A lone tryptophan sits among the helices that form this site on FliS, the flagellar secretion chaperone of Arsenophonus. The binder facing it is a 73-residue helical minibinder. All structures and binding effects here are computed, and only experiments could confirm them.

Target sequence: MNSSTVETMYAQVDIESQILNASPYQLVQILYKEALSALKRAVIFVEQNNIQQKNNAISKAIAIIGEGLNGGIDREKGGEIGENMALLYDYMIRELLHASLHNDVDRIQHVIKLLTDSAQTWAQLNDPARKSNEQ

Starting binder: MSDDDEDEFEEFMRDFFALQLAEVRVRHGPDPDARARARRELDDLLDRLLRRYGGRNPDAVAALRRFARRLDR

Predicted complex (target, then binder):
């Protein structure tokens, strides 16, 4: 087992431990962070003319948004929250597909802005430590 | 998180996602009149949400004010 494989194995174990111990709301926060990380890397890869890594990073973000964020919320009970969220995430995926085809950094940045706003709001309203400190 | 806290969180996140969708409609309005109407609808929604959560949920108000500041940039 080479050192790169060992480092990957350790990183994977850490992420899995966080997921297993996380509340449903904390899982969404982790997914926001991962999607944002991928999109920020995609911007850098566009600037470097690294098309393969740009495509890989955008594809990762699309999977997180469509399968993780959209698929991880119970639509049967979510009703109204699920509808608005699905519309927003569908919009983000369409923008990212366009950005991947055309190397459109402005569209990537817009999705980053929307996800950043969602992630900050989710963390602020969902963090038990912050709620306790506020009172 | 209690059931009441979960309901309030879900209520606000539903409203916040609606606010983000309203912002998207401003960006993609087909002409200047449509974009202006969409911006008035966004501003009206933001004002209603600030009133709805004012005095009830300071975290929600803070999130709405942060959103408003980003619109002005």

That tryptophan is the target's Trp122. The binder's first helix runs from there, past target Leu88, to target Tyr91 and His110, while its third helix lies against the target between Asp117 and Leu125. Each trial changes the running best, which at first is the starting binder.

## Trial 1: position 9

Changing phenylalanine 9 to aspartate is predicted to weaken binding. The ring, early in the first helix, rests against target Tyr25, Trp122, Leu125 and Asn126, whereas aspartate reaches only Leu125. A short, charged side chain probably suits this largely nonpolar patch poorly.

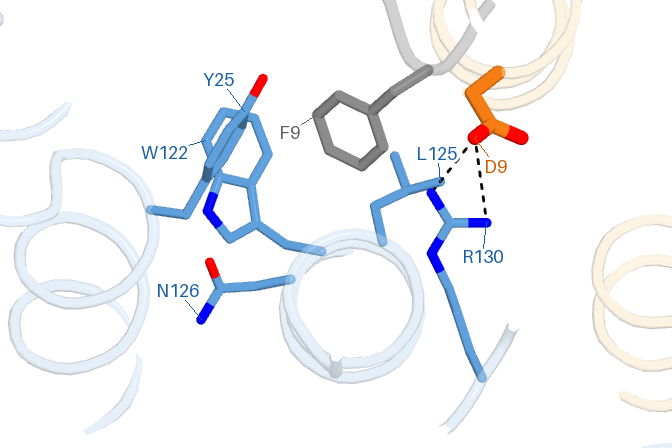
Phenylalanine 9 to aspartate near target Tyr25, Trp122 and Leu125, with the old side chain gray, the new one orange and target residues blue. Each close-up shows one of several predicted models, with close polar atoms joined by dashes; the text follows the consensus of the predictions, so the two can differ.

## Trial 2: position 9

Phenylalanine 9 to tryptophan also scores below the running best. The larger ring keeps target Trp122 but loses Tyr25, Leu125 and Asn126, suggesting that shape matters here as well as hydrophobicity.

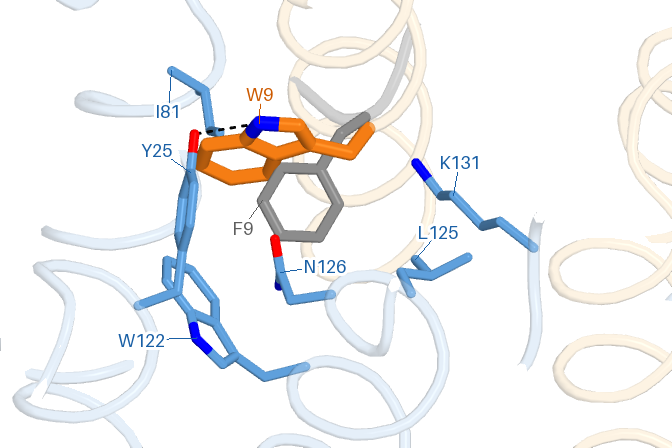
Phenylalanine 9 to tryptophan, with target Tyr25, Trp122, Leu125 and Asn126.

## Trial 3: positions 12 and 70

Phenylalanine 12 to leucine with arginine 70 to proline gives a far poorer predicted binder. Originally, Phe12 covers target Thr121 and Leu125, and Arg70 forms a salt bridge to target Asp117 and a hydrogen bond to Gln120. The variant cannot be placed reliably. Proline cannot replace those bonds and may distort the third helix, but either change could be responsible.

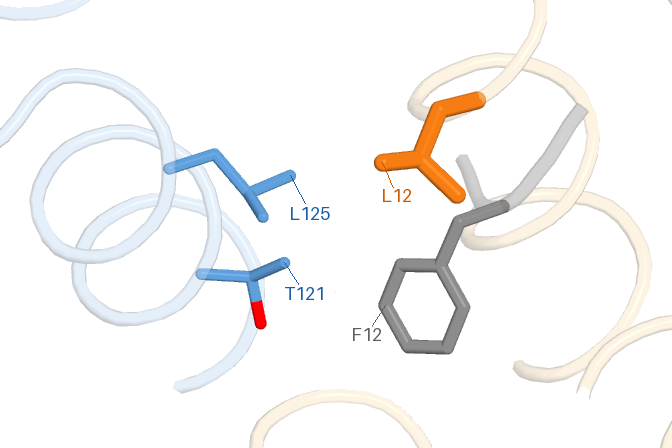
Phenylalanine 12 to leucine beside target Thr121 and Leu125.

## Trial 4: positions 13 and 16

Together, methionine 13 to tyrosine and phenylalanine 16 to leucine are predicted to weaken binding sharply. In the running best, Met13 lies against target Thr121 and Trp122, and Phe16 against target Asp117 and Thr121. Reshaping both may spoil the fit to that helix, though there is no dependable model of the new complex to check.

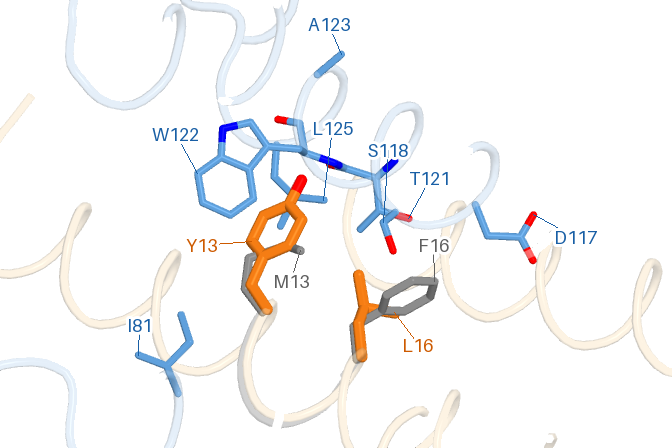
Methionine 13 to tyrosine and phenylalanine 16 to leucine, overlaid on the earlier pose near target Asp117, Thr121 and Trp122.

## Trial 5: positions 9, 16 and 70

Combining phenylalanine 9 to leucine, phenylalanine 16 to asparagine and arginine 70 to tyrosine scores far below the running best. The binder's placement becomes uncertain. It gives up the rings facing target Trp122 and Thr121 and the charge paired with target Asp117, and this trial cannot separate those effects.

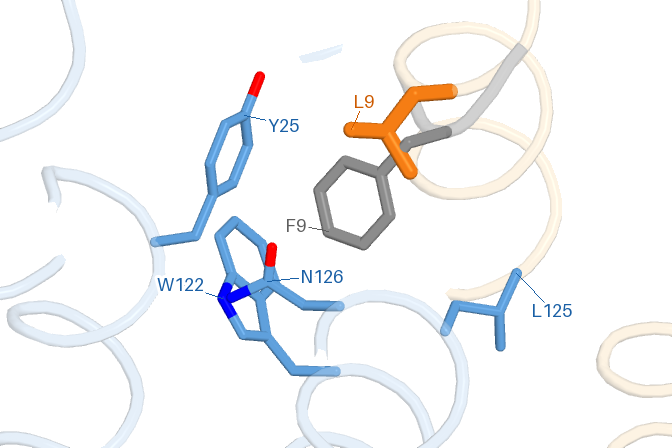
Phenylalanine 9 to leucine, superimposed on the earlier pose with target Tyr25, Trp122 and Leu125.

## Trial 6: position 10

Glutamate 10 to valine leaves predicted binding about the same. Glutamate only grazes target Tyr25 and Ile81. Valine settles against Ile81, apparently too small a gain to matter, and is not kept.

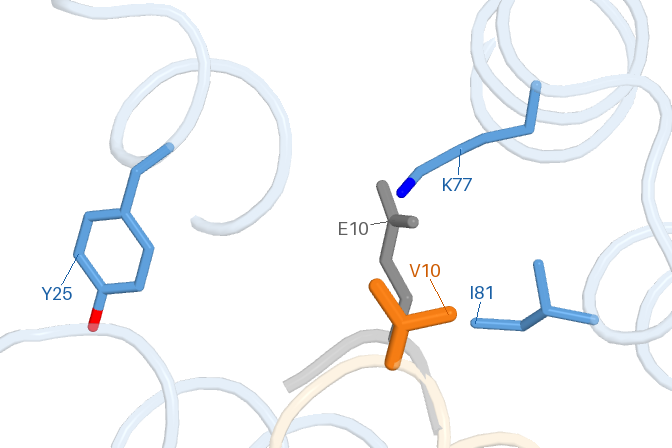
Glutamate 10 to valine among target Tyr25, Lys77 and Ile81.

## Trial 7: positions 21, 24 and 27

Leucine 21 to asparagine, valine 24 to tryptophan and arginine 27 to glutamine make a much poorer predicted binder. Beforehand, Leu21 meets target Asn84, Leu87 and Leu88, Val24 meets target Tyr91, and Arg27 hydrogen-bonds to target His110. No trustworthy arrangement emerges afterward. A polar group facing leucines and crowding at Tyr91 are both plausible causes.

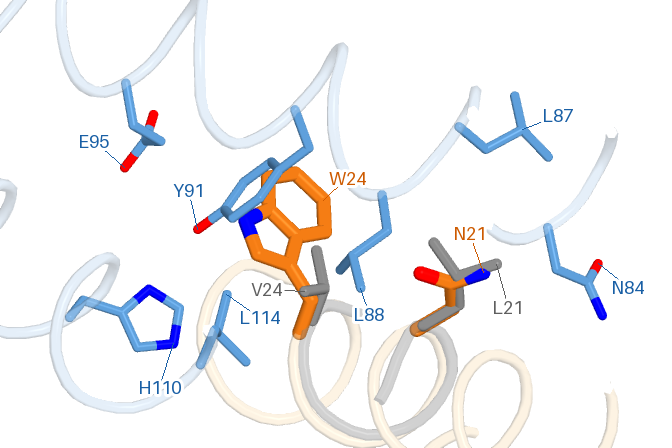
Leucine 21 to asparagine and valine 24 to tryptophan, laid over the earlier pose by target Leu87, Leu88 and Tyr91.

## Trial 8: positions 12 and 14

With phenylalanine 12 to leucine and arginine 14 to phenylalanine, the design scores far below the running best. Arg14 normally lies along target Glu80 and Ile81, with a backbone hydrogen bond to Asn84; the new contacts cannot be assigned reliably. Leu12 also appears in trial 3, which casts suspicion on it without isolating it.

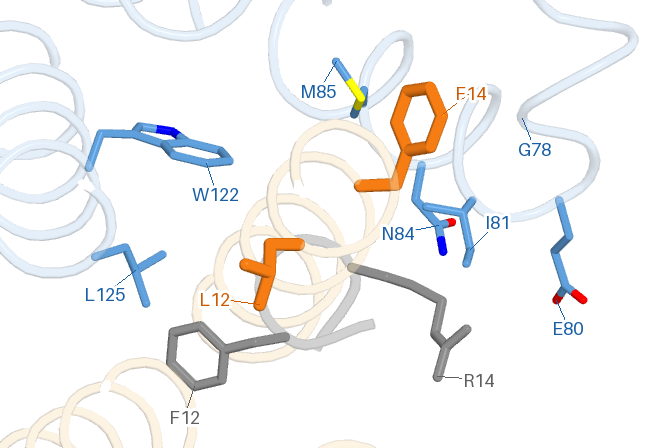
Arginine 14 to phenylalanine and phenylalanine 12 to leucine, with target Glu80, Ile81, Asn84 and Leu125.

## Trial 9: positions 10, 14 and 24

Glutamate 10 to tyrosine, arginine 14 to serine and valine 24 to alanine are together predicted to strengthen binding, and all three carry forward. Where glutamate hardly made contact, Tyr10 reaches target Tyr25, Lys77, Met85 and Trp122. Ser14 keeps the backbone bond to target Asn84 and adds hydrogen bonds to that residue and the Ile81 backbone. Ala24 still touches target Tyr91.

The added packing and bonding may outweigh the hydrogen bonds lost elsewhere, to target His110 and Gln124, but no single change can take the credit.

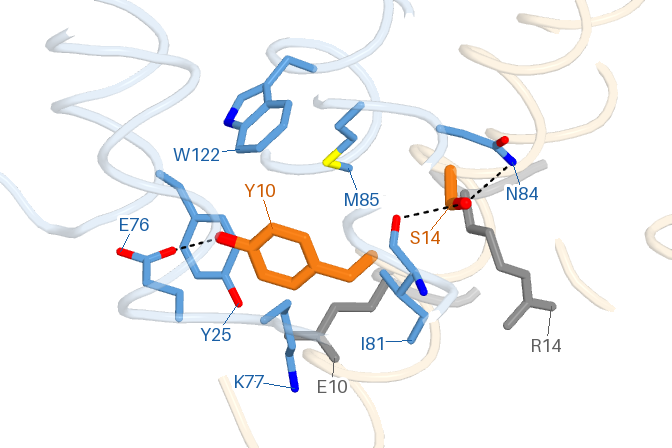
Arginine 14 to serine and glutamate 10 to tyrosine amid target Lys77, Ile81, Asn84 and Trp122.

## Trial 10: position 17

Phenylalanine 17 to alanine yields a better predicted binder, which becomes the running best. In the middle of the first helix, alanine retains target Asn84, Met85 and Leu88 while giving up Tyr89 and Ser118. Lost contacts do not explain a gain; perhaps the ring was too bulky for this spot.

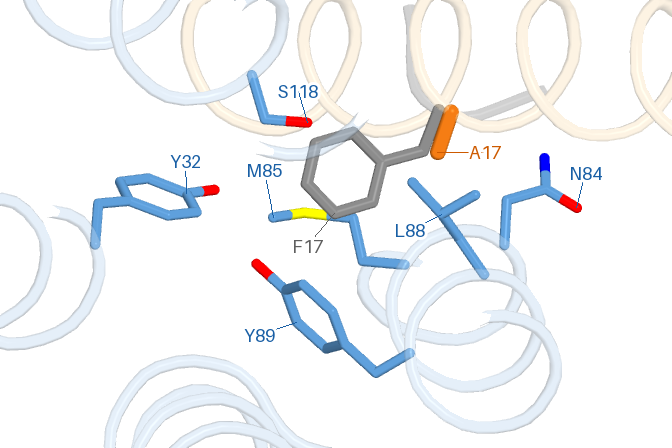
Phenylalanine 17 to alanine, facing target Asn84, Met85, Leu88, Tyr89 and Ser118.

## Trial 11: position 17

Alanine 17 to serine scores about level with the running best, so alanine stays. Both touch target Asn84, Met85 and Leu88, and the hydroxyl adds no hydrogen bond to the target. Small size seems to count more than polarity here.

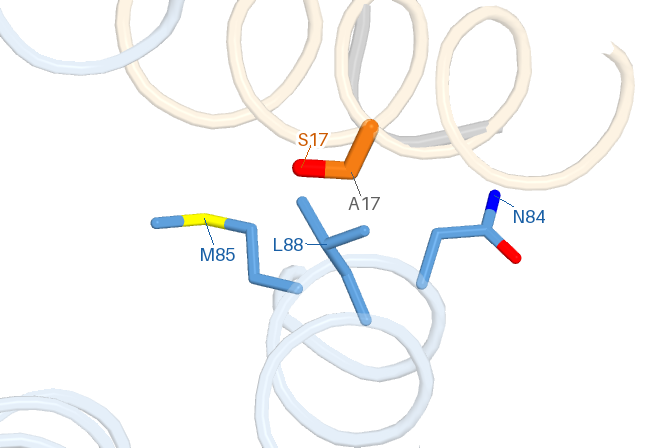
Alanine 17 to serine next to target Asn84, Met85 and Leu88.

## Trial 12: position 7

Aspartate 7 to arginine makes little difference to predicted binding and is not adopted. The salt bridge to target Lys77 disappears and arginine finds no steady partner, while binder Glu11 picks up target Ile81. That bridge appears dispensable.

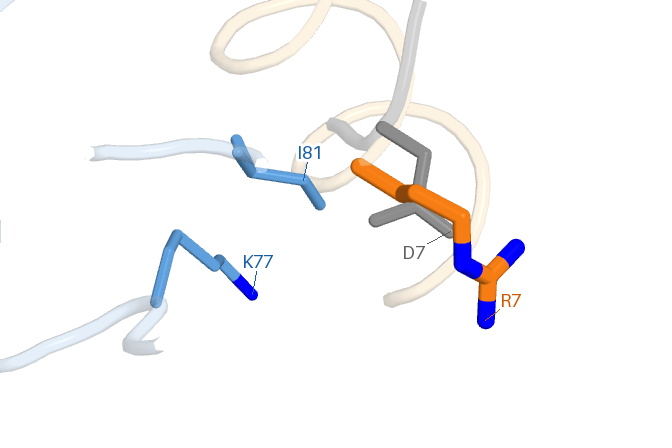
Aspartate 7 to arginine, with target Lys77 and Ile81.

## Trial 13: position 27

Changing arginine 27 to valine is predicted to weaken binding. Arginine's long side chain leans on target His110, which valine only brushes. The loss of reach is the likely cost.

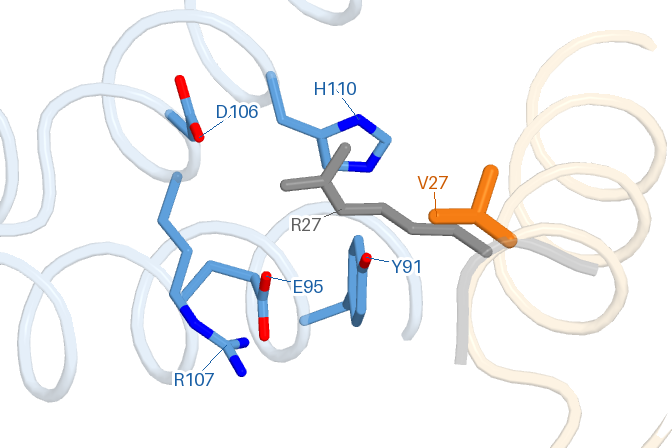
Arginine 27 to valine near target Tyr91, Glu95 and His110.

## Trial 14: positions 10, 24 and 28

Tyrosine 10 to glutamine, alanine 24 to tryptophan and histidine 28 to leucine produce a far poorer predicted binder, with no well-defined docking. The changes remove the ring against target Lys77, Ile81 and Trp122, add bulk opposite target Tyr91, and take away the group hydrogen-bonding to Tyr91 and Glu95. Trp24 recurs from trial 7, though again it is not tested alone.

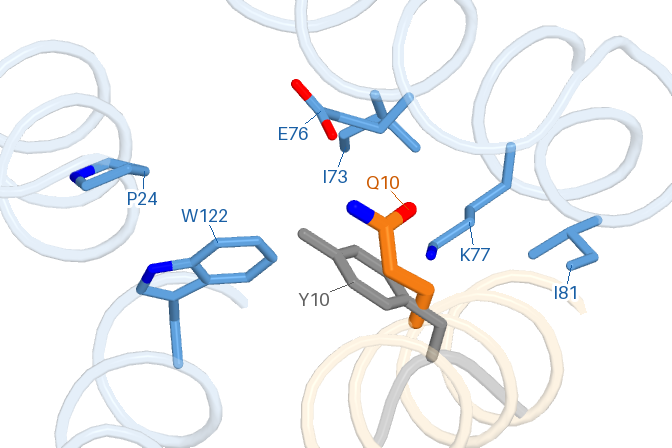
Tyrosine 10 to glutamine beside target Lys77, Ile81 and Trp122.

## Trial 15: positions 18 and 20

Alanine 18 to leucine plus glutamine 20 to threonine scores far below the running best. Gln20 hydrogen-bonds to target Ser118 and the Leu114 backbone; the shorter threonine still touches target Leu88 and Leu114 but makes neither bond. Leu18 presses on target Asn84, which alanine only skimmed, and binder Ser14 loses hydrogen bonds to target Ile81 and Asn84. Either set of lost bonds could explain the drop.

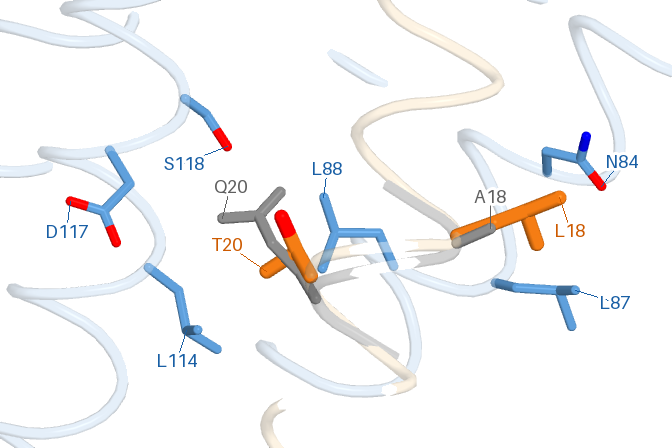
Glutamine 20 to threonine and alanine 18 to leucine, with target Asn84, Leu88, Leu114 and Ser118.

## Trial 16: position 28

Histidine 28 to aspartate scores above the running best and is carried forward. Aspartate keeps the packing and hydrogen bond with target Tyr91, but trades the bond to target Glu95 for a nearby like charge. Meanwhile, binder Arg27 gains a salt bridge to Glu95, despite nearing target Arg107, and binder Ala18 closes on target Asn84. The benefit may therefore be indirect.

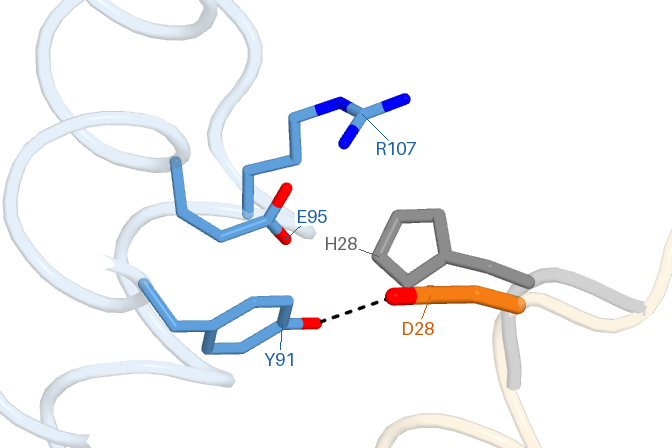
Histidine 28 to aspartate by target Tyr91, Glu95 and Arg107.

## Trial 17: position 59

Predicted binding is essentially unchanged by aspartate 59 to glutamate, so aspartate remains. From the third helix, it contacts target Leu125 and pairs with target Arg130, whereas glutamate merely skims Gln124 and Leu125. This salt bridge, too, seems to contribute little.

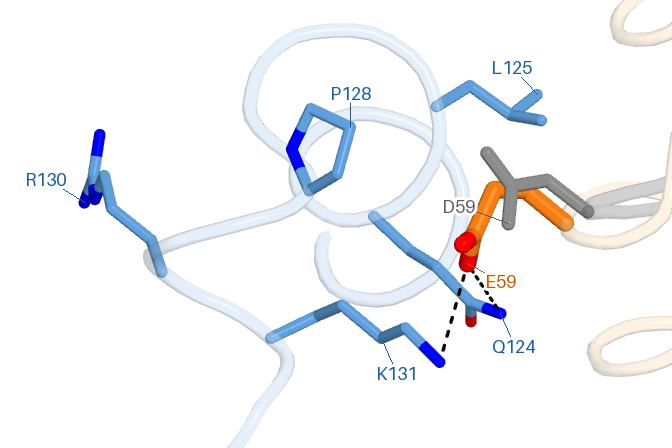
Aspartate 59 to glutamate near target Gln124, Leu125 and Arg130.

## Trial 18: positions 9 and 53

Phenylalanine 9 to leucine with tyrosine 53 to tryptophan gives a better predicted binder, and both are kept. Leu9 loses target Asn126 but holds both Trp122 and Leu125, which neither aspartate nor tryptophan managed. Position 53, in the binder's second helix, has no steady target contact before or after. The contacts do not account for the gain, which could come from either change.

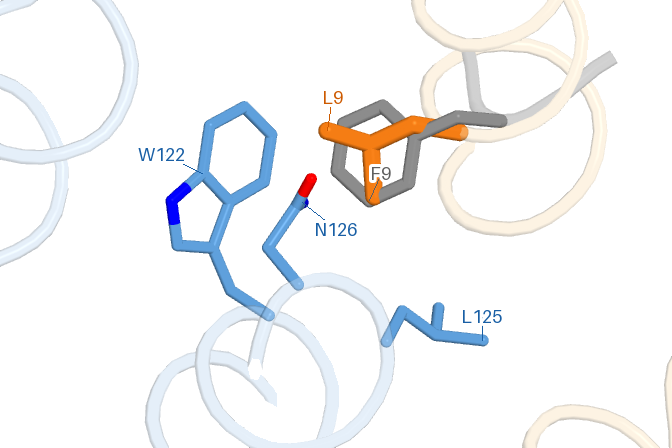
Phenylalanine 9 to leucine, with target Trp122, Leu125 and Asn126.

## Trial 19: position 23

Glutamate 23 to glutamine scores roughly the same as the running best and is not retained. Removing the charge ends both a salt bridge to target Lys113 and a like-charge approach to target Asp117, effects that may cancel.

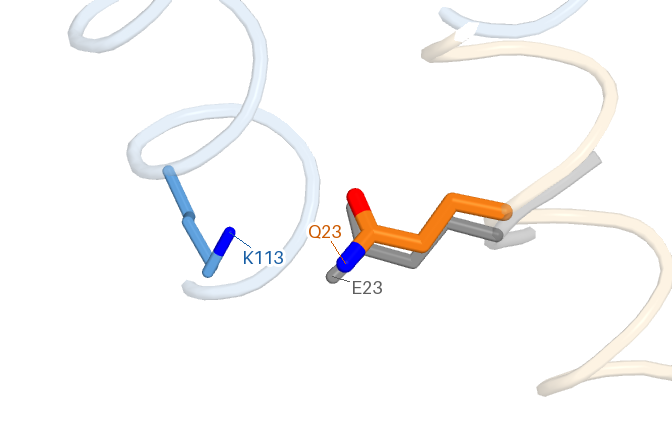
Glutamate 23 to glutamine opposite target Lys113.

## The overall best

The design from trial 18 is the overall best and a far better predicted binder than the start, with a confidently modelled interface. Its new residues are Leu9, Tyr10, Ser14, Ala17, Ala24, Asp28 and Trp53.

Final binder: MSDDDEDELYEFMSDFAALQLAEARVRDGPDPDARARARRELDDLLDRLLRRWGGRNPDAVAALRRFARRLDR

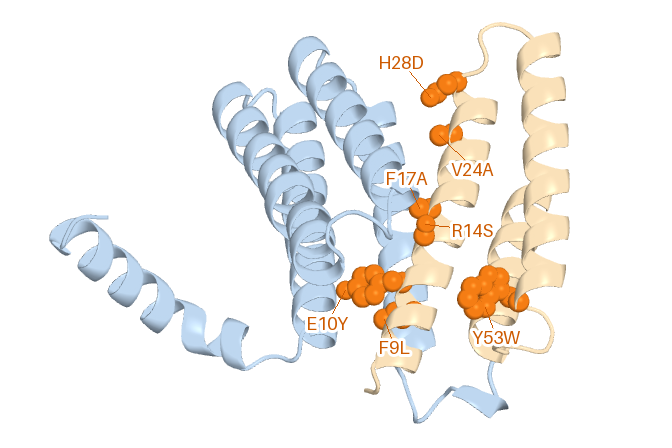
The whole final complex, with the target pale blue, the binder pale orange and side chains that differ from the start as orange spheres.

## What this target wants

The predictions favor an interface carried mainly by the binder's first helix. Around target Trp122 and Leu125, they favor hydrophobic side chains: leucine or phenylalanine at 9, tyrosine at 10, and the original Phe12, Met13 and Phe16, although those three were changed only in combinations. Facing target Asn84, small residues fare best: serine at 14, alanine or serine at 17, and alanine at 18. Only position 17 was isolated.

Farther along, the favored pattern is glutamine at 20 to bond with target Ser118 and Leu114, leucine at 21, a small residue at 24, a long arginine at 27 and aspartate at 28. On the third helix, binder Arg70 keeps its pairing with target Asp117. The salt bridges from binder positions 7, 23 and 59 each look optional.

The predictions argue against aspartate or tryptophan at 9, phenylalanine at 17 and valine at 27. On the weaker evidence of combined changes, they also discourage leucine at 12, losing the ring at 16, shortening 20, tryptophan at 24 and replacing the arginine at 70.